Substitutions in a nanobody designed against SycN

The starting design is a 117-residue nanobody that the model cannot place with confidence on its target, the chaperone SycN of Yersinia enterocolitica. All structures here are computed, and every effect on binding is a prediction rather than a measurement.

Target sequence: MSWIEPIISHFCQDLGVPTSSPLSPLIQLEMAQSGTLQLEQHGATLTLWLARSLAWHRCEDAMVKALTLTAAQKSGTLPLRAGWLGESQLVLFVSLDERSLTLPLLHQAFEQLLRLQQEVLAP

Starting nanobody: QLQLVESGGGLVQAGGSLRLSCTASGSTYLMGWFRQGPGKEREFVAYINWDSGSTYYADSVKGRFTISRDNAKNTLYLQMNSLKSEDTAVYYCAAVYRVGGGLLFVWGKGTRVTVSS

Folding the sequences together gives this model.
């Protein structure tokens, strides 16, 4: 997707991650505290995946919190979703329409995913 | 194709009882019940760990609701006793299914419970 590549590249640069053209349809960024962010281009959709490994004793509580926090539709928030890779990786994600993608929207999506992760993992 | 099929909702007078059922179509790790009352956010009610049978309840329903399972039928139950008007809600079954490569969260379509005073 050539027209959104500058937006994605700028976003990665804001996170301190260099990119090269052309961009891969799947970009992966490792973060010290929050795990792995992946940006996936598929069709007319950009999906942000935020994945983090949990200690096994945290997983059941996190699953219930993730179900609870993602079940409600709230005004002013993106439709964040939750899932699990294996039995130990919490995966939070949101899909964005490429036709309306902007750099501020991409930052909003990332920040909302981080906030949701913090809420799921809060004591 | 993973599915959750709920039943058992209806109209009941305060102090009455209902039993909700939810049948899963595959292997699950957790199953539970959530509810959404009028003008409220969806809230947790109860869940059961499918392997261990351990149960957990929201404070608002402890002592009145009992979650249980039938492994042979792959069916989750919620026995709701001593119903109150504030229990009026759409009740949703939820499951955490085991799938290749991970776990998948699935919601049922909901079943309405109305408690009249």
């Amino acid at each position: 997707m050539s027209w959104i590549e500058p937006i994605i590249s700028h976003f990665c640069q804001d996170l301190g991650v260099p990119t090269s053209s052309p961009l891969s349809p799947l970009i992966q960024l490792e973060m010290a505290q929050s795990g792995t962010l992946q940006l996936e281009q598929h069709g007319a959709t950009l999906t942000l995946w935020l994945a983090r490994s949990l200690a096994w004793h945290r997983c059941e509580d996190a699953m219930v919190k993730a179900l609870t926090l993602t079940a409600a539709q709230k005004s002013g928030t993106l439709p964040l979703r939750a899932g699990w890779l294996g039995e130990s990786q919490l995966v939070l994600f949101v899909s964005l329409d490429e036709r309306s993608l902007t750099l501020p929207l991409l930052h909003q999506a990332f920040e909302q995913l981080l906030r949701l992760q913090q809420e799921v993992l809060a004591p | 194709q993973l599915q959750l099929v709920e039943s058992g909702g209806g109209l009941v007078q305060a102090g009455g009882s209902l039993r909700l059922s939810c049948t899963a179509s595959g292997s699950t790790y957790l199953m539970g019940w959530f509810r959404q009352g009028p003008g409220k956010e969806r809230e947790f009610v109860a869940y059961i760990n499918w392997d261990s049978g351990s149960t957990y309840y929201a404070d608002s329903v402890k002592g009145r609701f009992t979650i249980s399972r039938d492994n042979a039928k792959n069916t989750l139950y919620l026995q709701m006793n001593s119903l109150k008007s504030e229990d009026t809600a759409v009740y949703y079954c939820a499951a955490v299914y085991r799938v290749g490569g991970g776990l998948l969260f699935v919601w049922g379509k909901g079943t309405r419970v109305t408690v009249s005073s």

Numbering runs sequentially along each chain, without an antibody scheme. Each variant is made from, and compared with, the best design so far, called the reference. Substitutions are always in the binder.

The first variant, Y to S at position 29 with V to F at position 96, seems to diminish predicted affinity. It removes an aromatic ring from CDR1, the first binding loop, and adds one near the start of CDR3. Neither design has a reliable pose, so contacts cannot explain the loss. The starting design remains the reference.

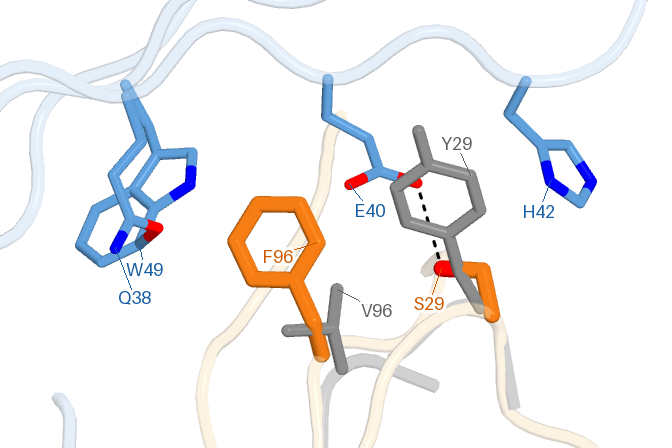
Y29S and V96F near target Q38, E40, H42 and W49, with the old binder laid onto the new pose, old side chains gray, new ones orange and target residues blue. Here and below, any dashes link polar atoms that lie close in one sampled model; the description keeps to bonds found in a majority of the models.

Changing Y to H at both positions 29 and 47 is predicted to disfavor binding. Histidine puts a smaller, more polar ring in CDR1 and at the edge of CDR2. The placement stays uncertain, leaving no contacts to interpret, and both tyrosines are kept.

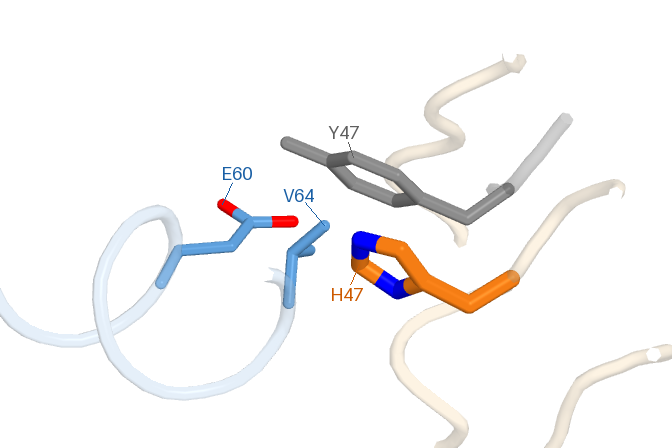
Y47H beside target E60 and V64.

For V to A at position 99 with F to M at position 105, the model indicates improved binding. A defined pose now appears, with M105 in CDR3 resting against target A66 and L67 on a helix and A82 on a strand. A99 has no consistent partner. Flexible methionine may fit this nonpolar patch better than a rigid ring, although the two effects are not separated here. Both substitutions enter the reference.

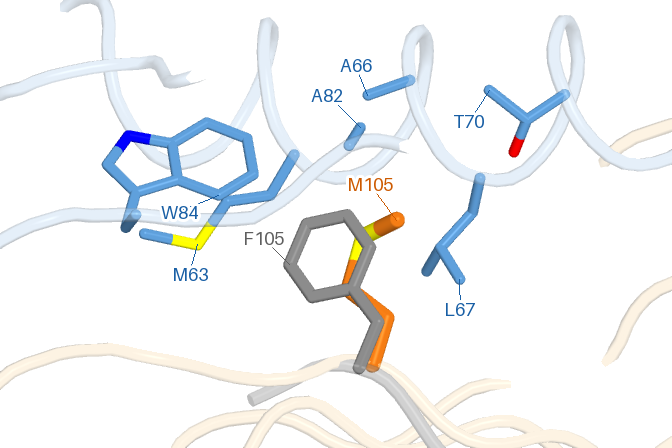
F105M among target M63, A66, L67, T70, A82 and W84.

With G to D at position 101, binding is expected to be slightly enhanced. Both residues make the same backbone hydrogen bond to target G86, and binder M105 loses its contact with target A66, so contacts do not explain the gain. Aspartate may restrain a glycine-rich loop. It is carried forward.

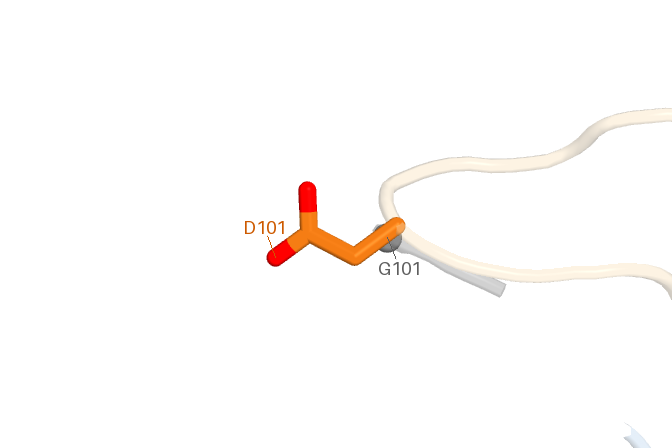
G101D, with no target residue close enough to draw.

W to L at position 50 with L to F at position 103 appears to lower modelled affinity. In the reference, W50 has no regular target contact, whereas L103 lies against target M63, W84 and E87 and forms a backbone hydrogen bond with W84. The variant has no dependable pose. A ring at 103 may crowd that pairing, but losing W50 could also matter. Neither substitution is kept.

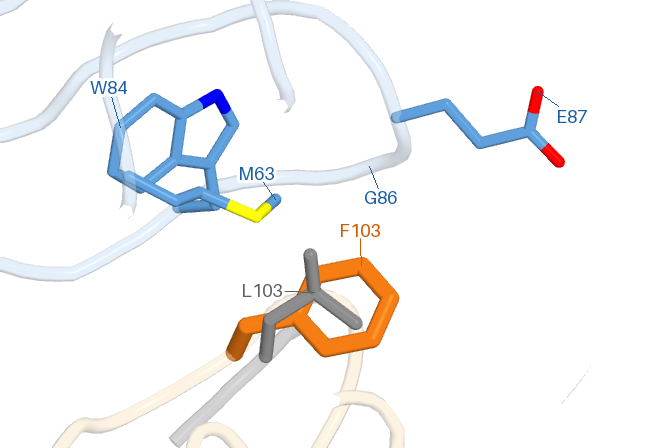
L103F near target M63, W84, G86 and E87.

Within CDR3, G to F at position 102 with L to D at position 104 is predicted to favor binding. G102 only grazes target W84, L85 and G86, while F102 covers a strand surface formed by target G83, W84, V91 and F93. L104 has no lasting contact, while D104 forms a salt bridge with target R81. Burying nonpolar surface and pairing opposite charges plausibly both help, and this variant becomes the reference.

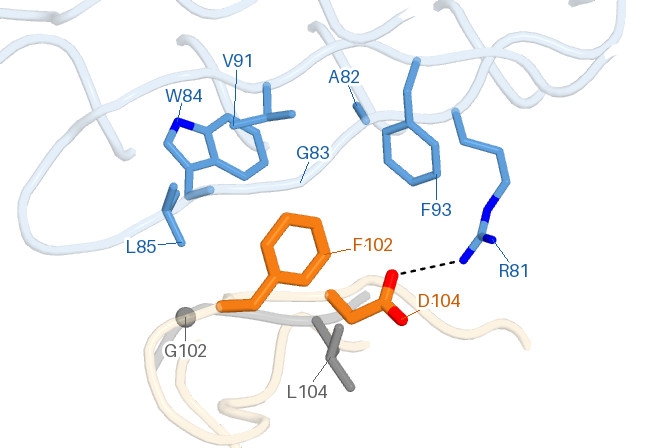
G102F and L104D with target R81, G83, W84, V91 and F93.

For D back to G at position 101, the model reports impaired binding. The reference has a backbone bond from D101 to target G86, but the variant cannot be placed reliably. Since glycine makes that same bond in an earlier design, greater loop flexibility is a likelier cause than a missing bonding group. D101 stays.

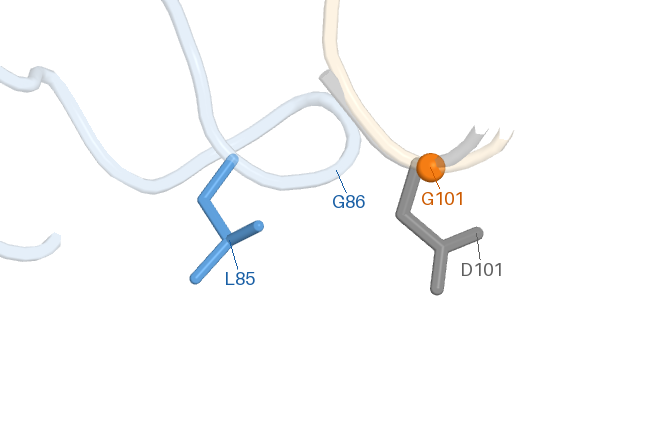
D101G beside target L85 and G86.

With F to W at position 102 and L to D at position 103, predicted binding is reduced. The pose becomes uncertain, and with it the packing of both positions around target W84. Tryptophan may be too large for the surface that phenylalanine covers, or aspartate may be costly to bury where leucine sits. The pair is dropped without telling us which.

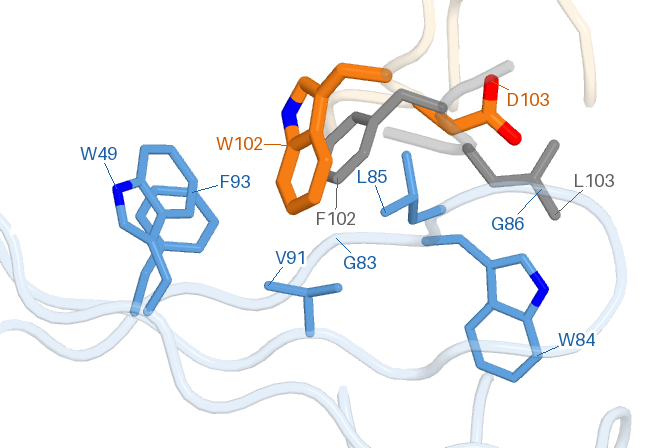
F102W and L103D near target W49, W84, V91 and F93.

D to G at position 101 with M to F at position 105 seems to diminish computed affinity greatly. The reference bonds to target G86 and touches target L67 and A82 through these positions, while the variant has no clear pose. The loss exceeds that for the glycine alone, suggesting that methionine suits position 105 better than phenylalanine. The reference is unchanged.

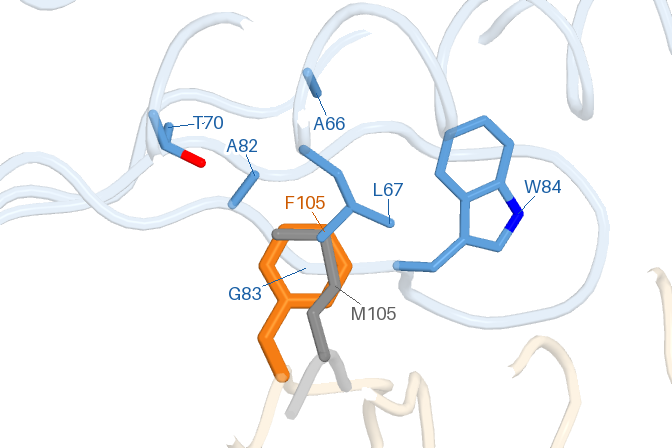
M105F among target A66, L67, T70, A82 and W84.

D to Y at position 104 with M to T at position 105, both in CDR3, is predicted to disfavor binding strongly. No trustworthy pose remains. Tyrosine lacks the charge to pair with target R81, and short, polar threonine probably cannot replace methionine against target L67 and A82. Either could account for the loss, and both are discarded.

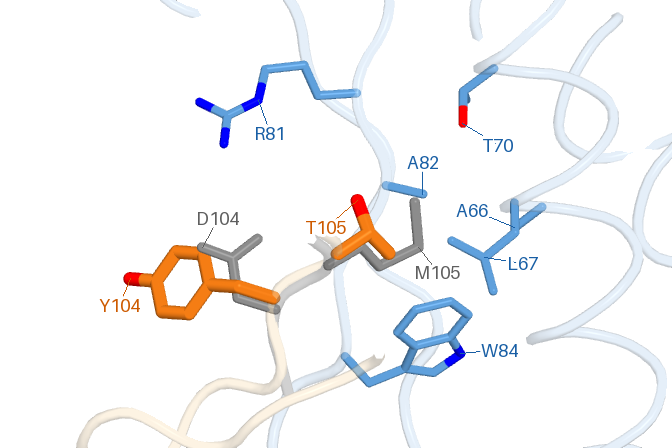
D104Y and M105T near target A66, L67, R81 and A82.

For F back to G at position 102, the model gives severely impaired binding. The ring that covers target G83, W84, V91 and F93 is gone, and the placement becomes doubtful. This single substitution isolates the value of F102, since D104 is still present and does not compensate. Phenylalanine is retained.

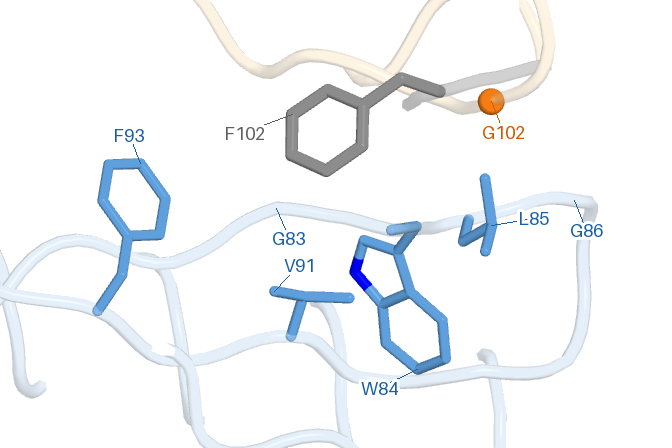
F102G with target G83, W84, V91 and F93.

With F to L at position 102 and M to I at position 105, binding is expected to be greatly reduced. Both positions stay hydrophobic, yet the model no longer settles on a pose. Leucine may cover target V91 and F93 less well than a flat ring, and isoleucine, branched near the backbone, may fit poorly between target L67 and A82. Neither is adopted.

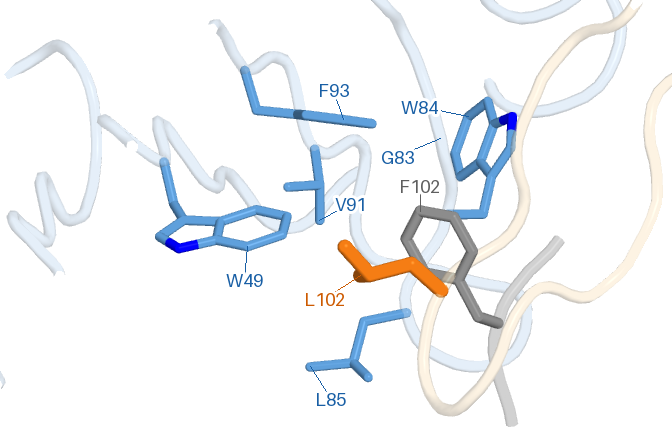
F102L near target W49, W84, V91 and F93.

T to I at position 28 seems to enhance predicted affinity greatly. Neither residue makes a persistent target contact, and the only contact gained is a distant one, between binder M105 and target A66. That hardly explains so large an effect. Isoleucine may act indirectly, by influencing the shape of CDR1. This variant becomes the reference.

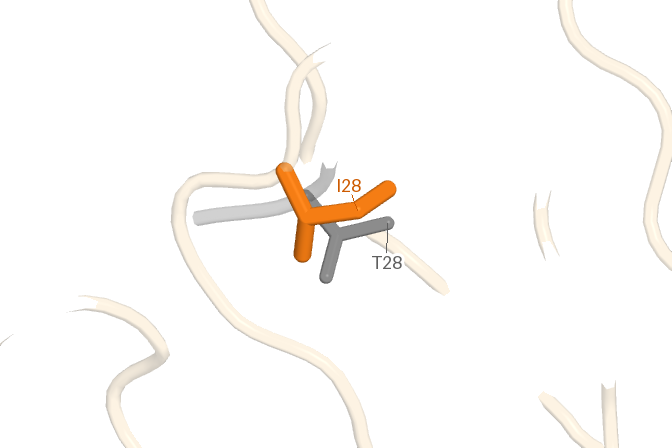
T28I, with no target residue near enough to show.

Within the binding loops, Y to N at position 29 with L to M at position 103 strongly disfavors modelled binding. Y29 lies against target M63 and E87, whereas N29 holds neither. M103 keeps the backbone bond and packing with target W84 but trades target E87 for M63. Binder L30 and Y47 also lose interactions with target E60, as binder F44 does with target V64. A new salt bridge from binder E41 to target K74 and a hydrogen bond from binder R98 to target G86 apparently cannot offset this looser hold on the helix. The reference stands.

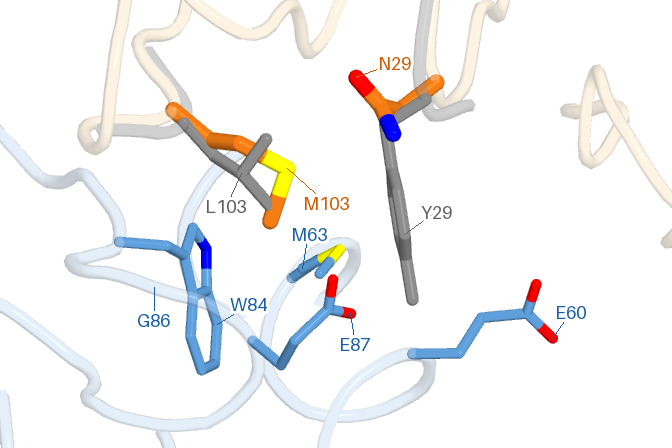
Y29N and L103M with target E60, M63, W84, G86 and E87.

For M to L at position 105, the model predicts much poorer binding. Both side chains touch target A66, L67, A82 and W84, but binder V96 loses target M63 and binder L103 loses target E87. Branched leucine may occupy the same pocket while displacing its neighbors, so an unchanged set of partners need not mean an equal fit. M105 stays.

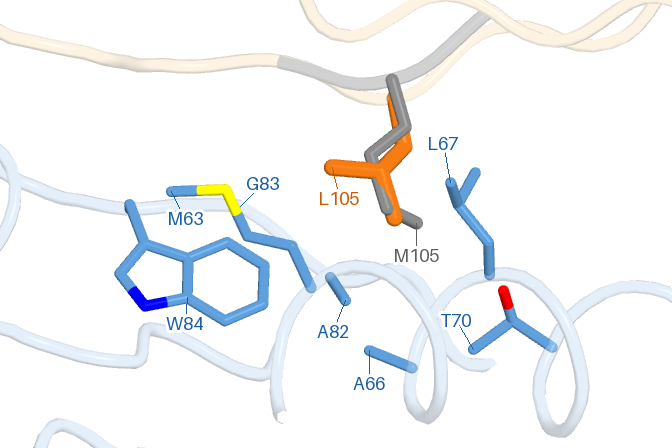
M105L among target M63, A66, L67, A82 and W84.

With Y to W at position 47 and N to K at position 49, computed binding is reduced. In the reference, both residues hydrogen-bond to target E60. K49 forms a salt bridge there instead, while W47 leaves E60, keeps target V64, and gains packing with target L67 and a hydrogen bond to target T68. The pose shifts, adding contacts with target V64, A71 and K74 but separating binder Y29 from target M63 and E87, and binder L30 from E60. The new contacts seem not to repay those lost, and the variant is set aside.

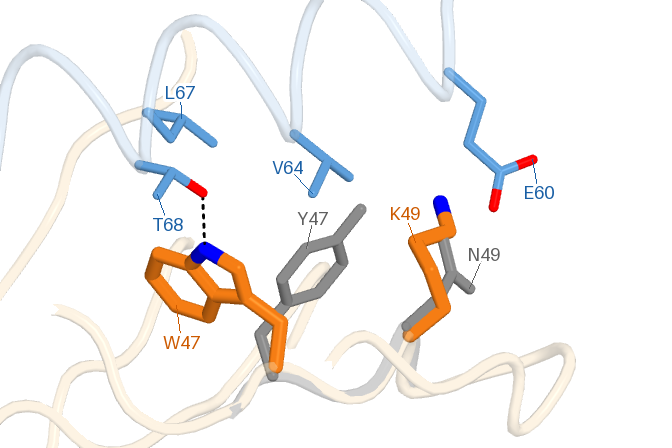
Y47W and N49K near target E60, V64, L67 and T68, with the old binder laid onto the new pose.

The best design overall carries T to I at position 28, V to A at 99, G to D at 101, G to F at 102, L to D at 104 and F to M at 105. It is predicted to bind far better than the start, with moderate confidence in its interface.

Final nanobody: QLQLVESGGGLVQAGGSLRLSCTASGSIYLMGWFRQGPGKEREFVAYINWDSGSTYYADSVKGRFTISRDNAKNTLYLQMNSLKSEDTAVYYCAAVYRAGDFLDMVWGKGTRVTVSS

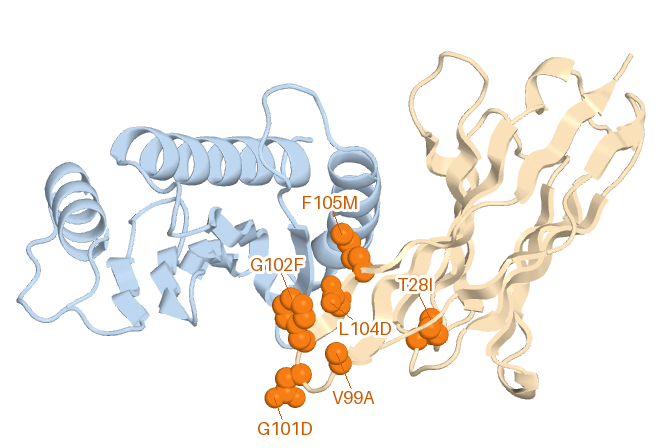
The final complex, with the target pale blue, the binder pale orange and side chains that differ from the start as orange spheres.

The predictions favor a binder that holds both a helix and the neighboring strands of SycN. In CDR3, that means phenylalanine at 102 over target W84, V91 and F93, leucine at 103 against target W84, aspartate at 104 facing target R81, and unbranched methionine at 105 between helix and strand. Backbone bonds from 101 and 103 to target G86 and W84 align the loop. Along the helix, the favored pose has binder Y29 on target M63, binder Y47 and N49 donating hydrogen bonds to target E60, and binder F34, F44 and W107 covering target V64 and L67. Isoleucine at 28 and aspartate at 101 are also preferred, perhaps for loop shape.

Single substitutions support the choices at 28, 101, 102 and 105, while the others rest on paired changes or contacts alone. The predictions argue against glycine at 101 or 102 and branched or aromatic residues at 105. More tentatively, they discourage resizing F102, replacing Y29 or L103, and adding bulk at 47 and 49 that shifts the pose.